Interviewer: The target is a bacterial DUF1330 domain-containing protein: MASAYIVFVRERSVDGDALAHYSALVPPTFAGRNVNFHVAYGRQEVLEGPKADGVVVLEFESWDEARRWYDSPEYQAAIPVRQGGATFRAILVEGTA

The starting antibody Fv, numbered sequentially along each chain, is: VH: QVQLLESGAELARPGASVKLSCKASGYNFTIYAMQWVRQRPGQGLEWIGAIVPLNGETRYSQKFKGKATLTADTSSSTASMQLSSLASEDSAVYYCARWDFDKDYWGQGTSVTVSS VL: DIQMTQSPSSLSASLGGKVTITCKANQDILNLLAWYQHKPGKGPRLLIYYASRLGSGISSRFSGSGSGRDYSFSISNLEPEDAATYYCLQFFSSSYTFGGGTKLEIK

Folding the sequences together gives this model.
């Protein structure tokens, strides 16, 4: 199976305390899962298009594993906290073989 | 295996500052939040704050804003808490912790005694 | 900061019995609540997370329930090692709050 990726683009931040809280809630949601961080708010430059405040790229073993994580009760409980802190685009994509 | 090793006991005078450390091993220190909790003698647990080492973002209980300052050094996998303007009520055992939802990990506790 | 009112502050119970401890938040915390055990000379230990989910490796004698503002924690078939102080913790807001604690004695 091809790996899958979820790309989070933080578009506009509105509550830094909520974002700090979200950042603390997320890593425990990976318990028992094979998830790799490839990008986590590293140095960035928007070359074209709207401004972005940060980017995270997560790799999962497969599309189905990415969906199971996103739909997990633990991650779903963190979503309102994330949304209170900023607007995001969260995009699930299939990796190349 | 996850381990959190806290620095040794502190004896301080009122008005002084101390810096407590918590050295982490056995996990990716950079992405997991480090929590700080205290217990005064005969009292319950109090949450002080937390830091996410990846980006240095901190959160504090209102009671500890201005009292505690949290930092993290990813190169040494060490979280630190500076307590300033110490008073007798700051005498307590201080814990660092990493909280997963279904599991938690705690340091052994650092005793701080503030006496005149 | 969210206020957590934990009761009772202390209780005694017999071996093999059952106890129930409560925490009430001053606002809805959406089940983002944990229960901890703390014994003298040791660090605290997680028992229950998300109000009702059992922690890893924790005996099913421990249970939690509740929603909204009102949460309960129970220990059944009490054993001598259950003597400890128990705390709820809300982690719904960005500033976490422990309840005041309940000291359990086994007689």
């Amino acid at each position: 199976m091809a790996s899958a990726y979820i790309v989070f683009v933080r578009e506009r931040s509105v509550d830094g305390d909520a974002l700090a809280h979200y950042s603390a809630l997320v890593p425990p949601t990976f318990a028992g899962r094979n998830v790799n961080f490839h990008v986590a708010y590293g140095r960035q430059e928007v070359l074209e298009g709207p401004k972005a405040d940060g980017v995270v790229v997560l790799e999962f073993e497969s599309w189905d594993e990415a969906r199971r994580w996103y739909d997990s009760p633990e991650y779903q409980a963190a979503i309102p906290v994330r949304q209170g802190g900023a607007t995001f685009r969260a995009i699930l994509v299939e990796g190349t073989a | 295996q996850v381990q959190l090793l806290e620095s040794g006991a502190e004896l301080a005078r009122p008005g002084a500052s101390v810096k407590l450390s918590c050295k982490a091993s056995g996990y990716n220190f950079t992405i997991y939040a480090m929590q700080w909790v205290r217990q005064r003698p005969g009292q319950g647990l109090e949450w002080i704050g937390a830091i996410v080492p990846l980006n240095g973002e901190t959160r504090y209980s209102q009671k500890f804003k201005g009292k505690a300052t949290l930092t993290a050094d990813t190169s040494s996998s060490t979280a630190s808490m500076q307590l300033s303007s110490l008073a007798s009520e700051d005498s307590a055992v201080y814990y660092c912790a990493r909280w997963d939802f279904d599991k938690d990990y705690w340091g052994q506790g650092t005793s701080v005694t503030v006496s005149s | 900061d969210i206020q957590m009112t934990q009761s009772p502050s202390s209780l005694s119970a017999s071996l093999g019995g059952k106890v129930t401890i409560t925490c009430k938040a001053n606002q809805d915390i959406l089940n983002l609540l944990a229960w901890y055990q703390h014994k003298p000379g040791k660090g605290p230990r997680l028992l229950i997370y998300y109000a009702s989910r059992l922690g890893s490796g924790i005996s099913s004698r421990f249970s939690g329930s509740g929603s909204g503002r009102d949460y309960s924690f129970s220990i059944s078939n009490l054993e001598p090692e259950d003597a400890a102080t128990y705390y709820c913790l809300q982690f719904f807001s960005s500033s976490y709050t422990f309840g005041g604690g309940t000291k359990l004695e086994i007689k």

How does it sit?

Designer: Heavy-chain loops cover target A20 to P28, while light-chain loops reach D17, H21, L25 and the helical patch around E74. Every structure and outcome here is computed, not measured.

Interviewer: Step one changes light-chain R to E at position 53 and S to R at 94. R53 salt-bridges target E74; S94 touches D17 and H21. Help or hurt?

Designer: It hurts predicted binding badly, leaving no reliable pose. E53 may repel E74.

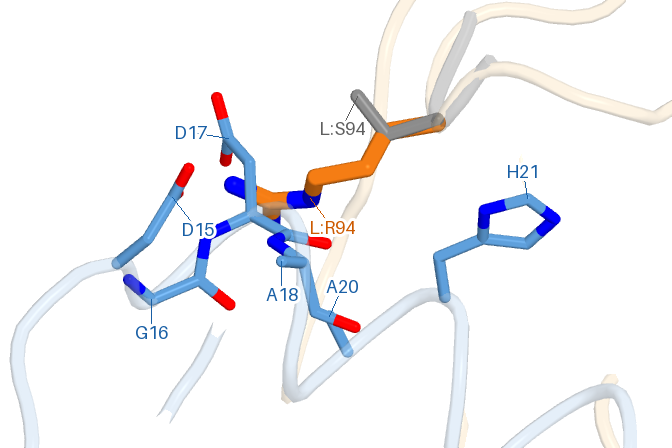
Light-chain S to R at 94, overlaid on the starting pose near target D17 and H21, with old side chain gray, new orange and target blue. Each close-up shows one of several predicted models, with close polar atoms joined by dashes; only those that persist from model to model count as bonds in the text.

Interviewer: Next come heavy-chain R to G at 59, and light-chain Y to K at 49 and F to W at 92. R59 contacts target A20 and H21; Y49 grazes E74, and F92 grazes H21. Is recognition compromised?

Designer: Predicted recognition suffers, and placement becomes uncertain. Glycine may leave A20 uncovered.

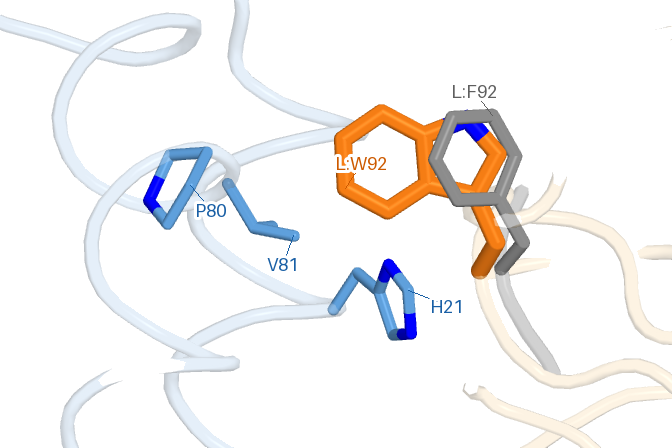
Light-chain F to W at 92, with target H21, P80 and V81.

Interviewer: Light-chain F91 lies against target L25 and hydrogen-bonds H21 through its backbone. With F to Y there and S to D at 94, is predicted binding stronger?

Designer: It appears far weaker, with no dependable pose. Light-chain D94 might repel target D17.

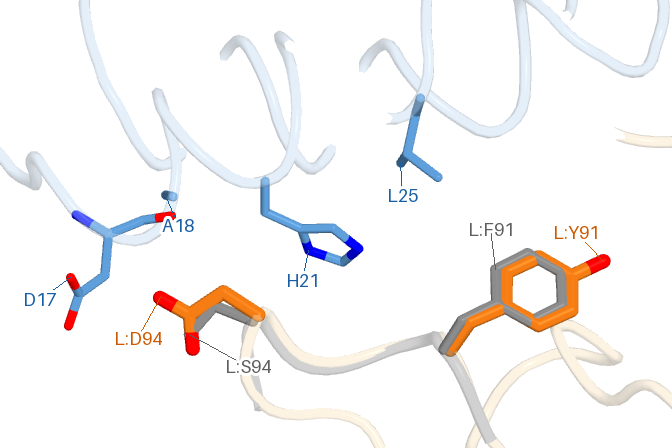
Light-chain F to Y at 91 and S to D at 94, overlaid on the starting pose near target D17, H21 and L25.

Interviewer: Heavy-chain D100 touches target P28. Is D to G there, with light-chain S to W at 94, a gain or a loss?

Designer: A large predicted loss, without a settled pose. Tryptophan may crowd serine's spot.

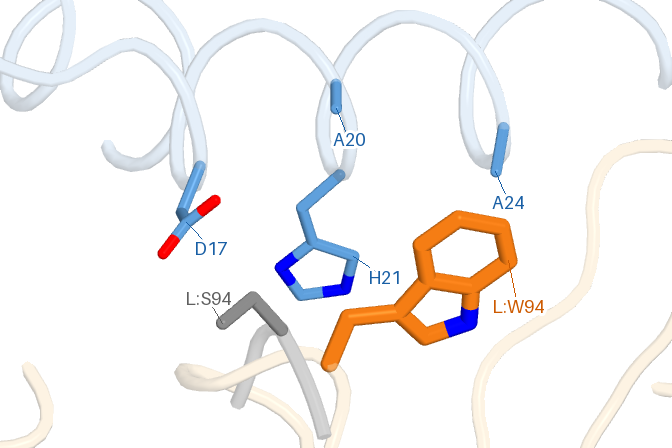
Light-chain S to W at 94, with target D17 and H21.

Interviewer: Your view of light-chain F to L at 91 and S to G at 94, by target L25 and H21?

Designer: Seemingly a heavy loss; the model cannot place it reliably. Both side chains shrink, perhaps loosening the fit.

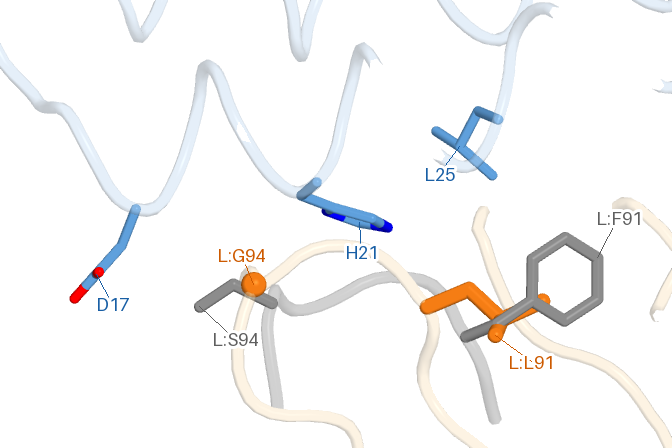
Light-chain F to L at 91 and S to G at 94, with target H21 and L25.

Interviewer: Do heavy-chain D to I at 100, by target P28, and light-chain S to T at 94, by D17, help or hurt?

Designer: They hurt greatly in the prediction, again leaving placement uncertain. Position 94 may need serine specifically, but it never changes alone. The starting design stays.

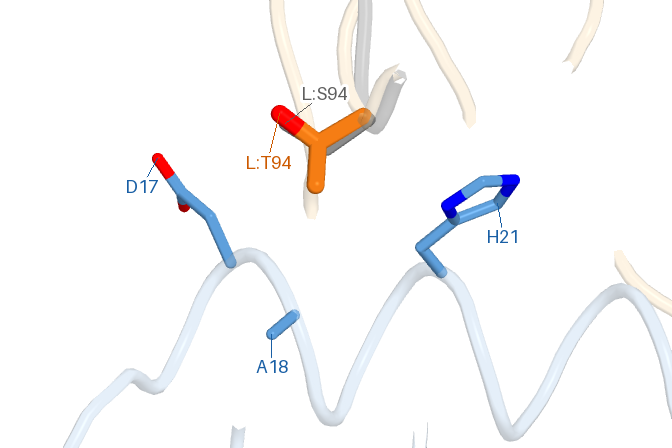
Light-chain S to T at 94, with target D17 and H21.

Interviewer: Take heavy-chain E to F at 57 and R to Y at 59. Both original residues touch target A20, and R59 also H21. Does recognition suffer?

Designer: No, predicted recognition improves, making this the working design. F57 keeps A20, while Y59 spans D17, A20, H21 and A24. Heavy-chain K65 gains a salt bridge to D17. Aromatic rings probably suit this alanine-rich helix face.

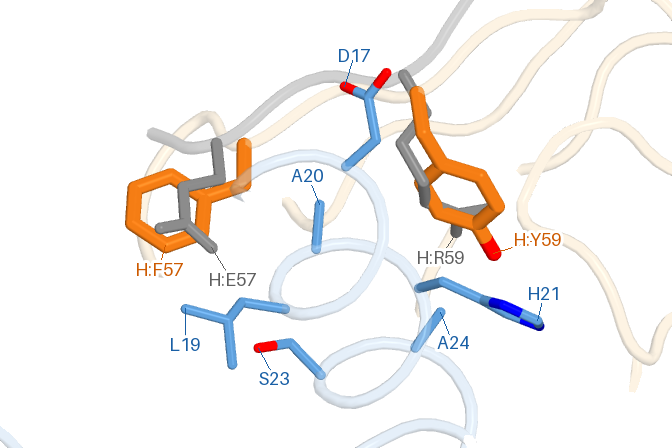
Heavy-chain E to F at 57 and R to Y at 59, with target D17, A20, H21 and A24.

Interviewer: Heavy-chain F101 contacts target L25, P28, T29 and E74; light-chain Y50 contacts E74 and A77. Do F to L at 101 and Y to R at 50 strengthen predicted binding?

Designer: It appears much weaker, with no trustworthy pose. Arginine may fit poorly against A77, despite the acid nearby.

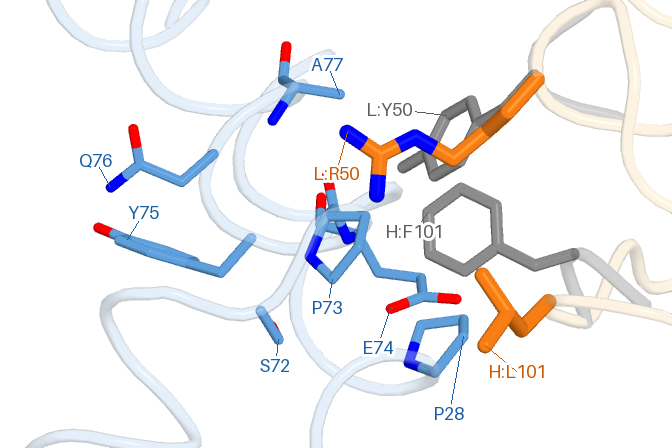
Heavy-chain F to L at 101 and light-chain Y to R at 50, overlaid on the working pose near target P28, E74 and A77.

Interviewer: Now heavy-chain D to A at 100, which skims target P28, and light-chain L to Y at 32, which touches A77. Gain or loss?

Designer: A predicted loss. Y32 hydrogen-bonds A77's backbone, but contacts with target T29, P73 and P80 disappear. Its bulk may shift neighboring loops.

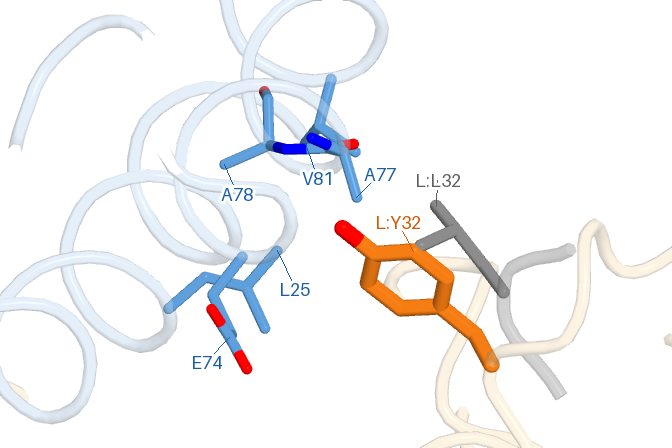
Light-chain L to Y at 32, with target A77 and V81.

Interviewer: How do you judge heavy-chain F to S at 57 and Y to R at 59, both over target A20, plus light-chain G to A at 55, which lacks steady contact?

Designer: Seemingly a loss. S57 hardly reaches A20, R59 misses D17 and A24, and heavy-chain K65's bridge goes. That supports keeping the rings.

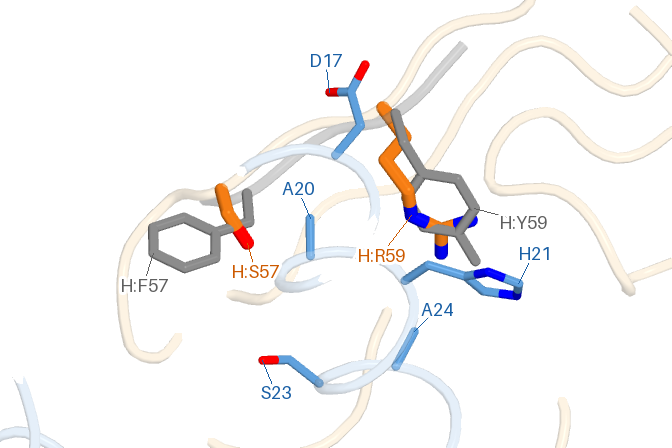
Heavy-chain F to S at 57 and Y to R at 59, with target D17, A20 and A24.

Interviewer: Heavy-chain T58 brushes target D17 and A20; light-chain F92 brushes H21, P80 and V81. Do T to S at 58 and F to W at 92 help or hurt?

Designer: They help predicted binding, and both carry forward. S58 stays peripheral and heavy-chain F57 loses A20, but W92 rests on P80 and V81. Its larger ring plausibly reaches this nonpolar patch better; step two's companion substitutions may have masked that.

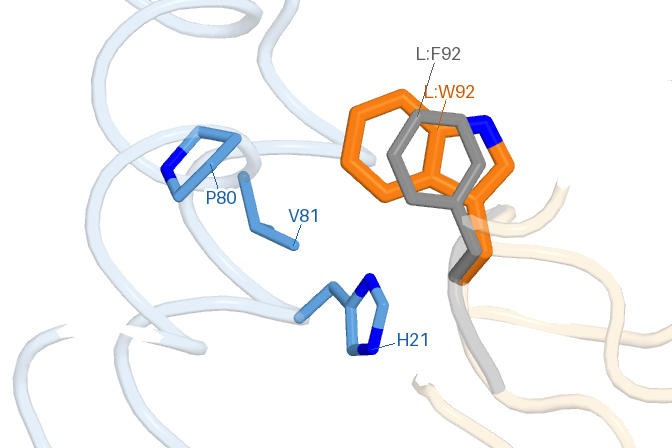
Light-chain F to W at 92, with target P80 and V81.

Interviewer: Consider heavy-chain Y to L at 32 and F to G at 101, with light-chain R to F at 53. Y32 touches target P27 and P28, F101 spans L25, P28, T29 and E74, and R53 touches P73. Is recognition compromised?

Designer: No, it is predicted to improve, and all three join the working design. L32 keeps both prolines, and F53 covers P73 and E74, though light-chain Y49 and Y50 lose hydrogen bonds to E74. Heavy-chain F57 regains A20, and W99 now meets L25 and P28, perhaps using room that glycine frees. No substitution earns sole credit.

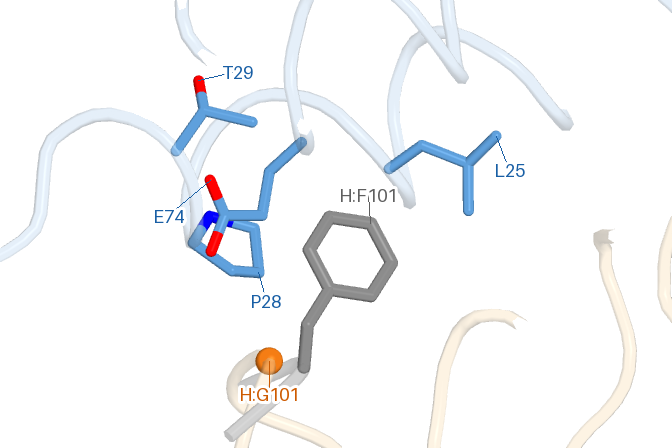
Heavy-chain F to G at 101, with target L25 and P28.

Interviewer: Heavy-chain Y59 covers target A20, H21 and A24; light-chain W92 covers P80 and V81. With Y to R at 59 and W to F at 92, is predicted binding stronger?

Designer: It appears far weaker, lacking a reliable pose. Both patches probably lose coverage.

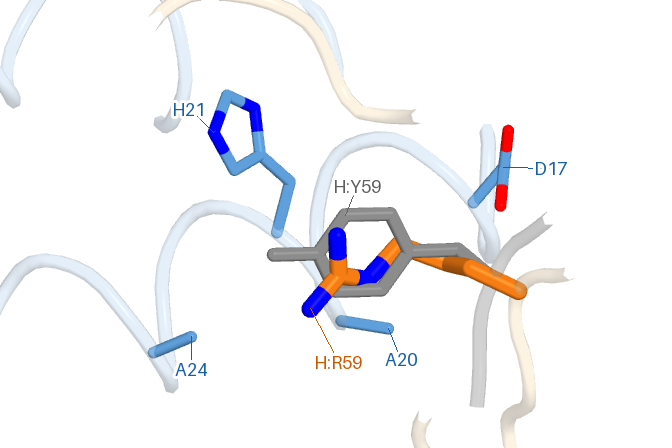
Heavy-chain Y to R at 59, with target A20, H21 and A24.

Interviewer: Try heavy-chain I to L at 31, which grazes target P27, and light-chain Y to I at 50, against E74 and A77. Gain or loss?

Designer: Neither, by prediction, so the working design stands. Both keep their contacts, while light-chain Y49 gains a hydrogen bond to E74 and F53 loses touch with it. Nonpolar bulk may suffice at 50.

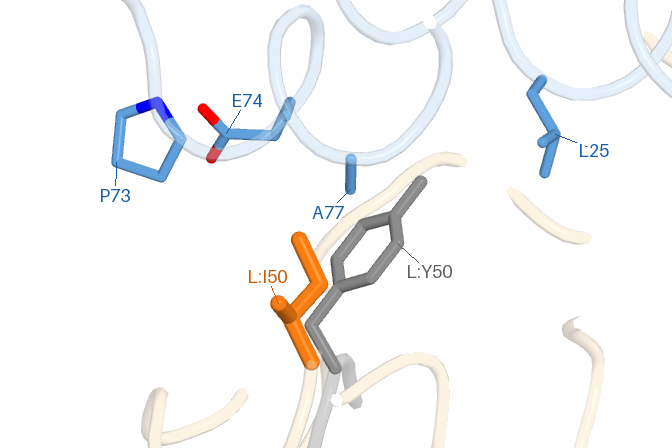
Light-chain Y to I at 50, with target E74 and A77.

Interviewer: What about heavy-chain S to M at 58, skimming target D17 and A20, with light-chain Y to D at 96, where tyrosine contacts and hydrogen-bonds H21?

Designer: Seemingly a loss. M58 stays peripheral, and D96 scarcely reaches H21. Heavy-chain Y59 and the light-chain S93 backbone hydrogen-bond H21 instead, apparently without making up for the ring.

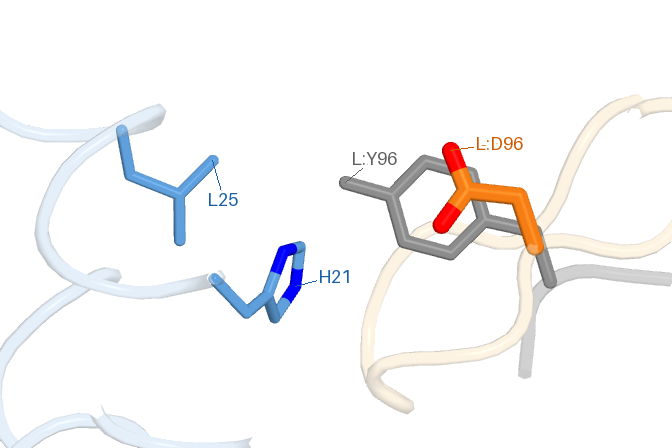
Light-chain Y to D at 96, with target H21 and L25.

Interviewer: Do heavy-chain L to Y at 32, on target P27 and P28, and light-chain W to F at 92, on P80 and V81, help or hurt?

Designer: They hurt predicted binding. Y32 keeps both prolines, but F92 only grazes H21 and V81, and heavy-chain F57 loses A20. Reduced reach at 92 is a likely cause.

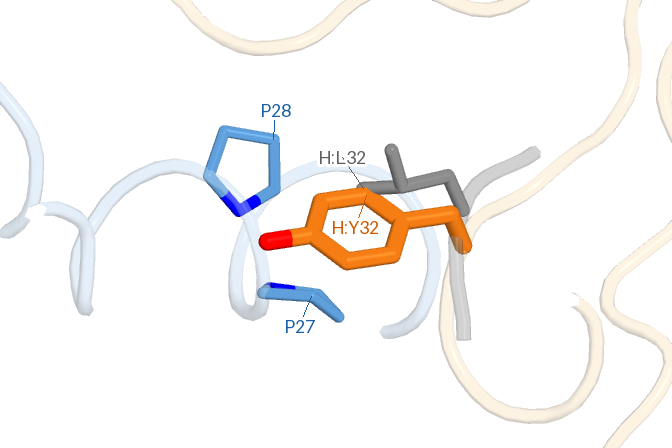
Heavy-chain L to Y at 32, with target P27 and P28.

Interviewer: Light-chain Y50 lies on target E74 and A77, W92 on P80 and V81. Do Y to K at 50 and W to T at 92 compromise recognition?

Designer: Severely, in the prediction, with no credible pose. Both substitutions probably sacrifice nonpolar packing.

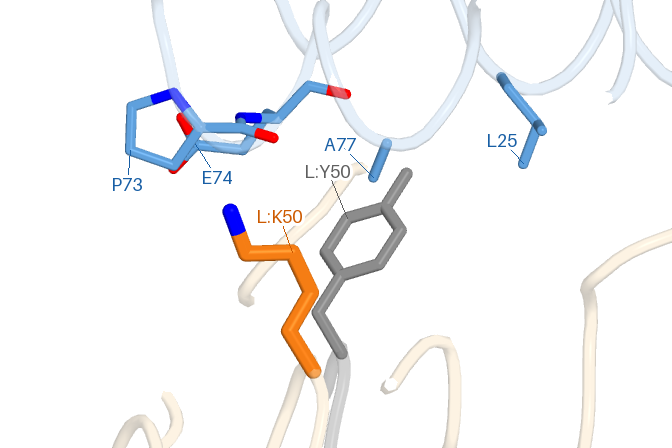
Light-chain Y to K at 50, overlaid on the working pose near target E74 and A77.

Interviewer: Which design comes out best?

Designer: Step twelve's, combining heavy-chain L32, F57, S58, Y59 and G101 with light-chain F53 and W92. Its predicted binding far exceeds the start's, with a confidently modelled interface: VH: QVQLLESGAELARPGASVKLSCKASGYNFTILAMQWVRQRPGQGLEWIGAIVPLNGFSYYSQKFKGKATLTADTSSSTASMQLSSLASEDSAVYYCARWDGDKDYWGQGTSVTVSS VL: DIQMTQSPSSLSASLGGKVTITCKANQDILNLLAWYQHKPGKGPRLLIYYASFLGSGISSRFSGSGSGRDYSFSISNLEPEDAATYYCLQFWSSSYTFGGGTKLEIK

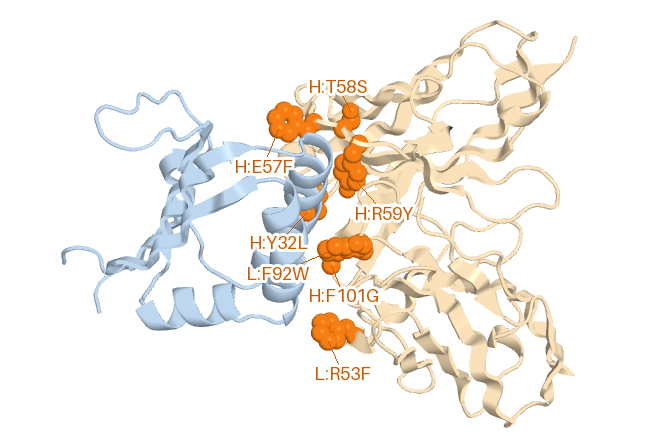
The final complex, target pale blue and binder pale orange, with changed side chains as orange spheres.

Interviewer: What does this target want?

Designer: The predictions favor nonpolar coverage of its helices. On the heavy chain, that means aromatics at 57 and 59 over target A20 to A24, leucine at 32 on P27 and P28, and W99 on L25 and P28, with glycine at 101. K65 pairs with D17.

On the light chain, they favor F91 and Y96 holding H21, serine at 94, tryptophan at 92 on P80 and V81, leucine at 32 on A77, and uncharged bulk at 50 and 53 around E74. They discourage charge at 50, acids at 53 or 96, shrinking 92, and replacing 91 or 94, though every such warning rests on combined substitutions.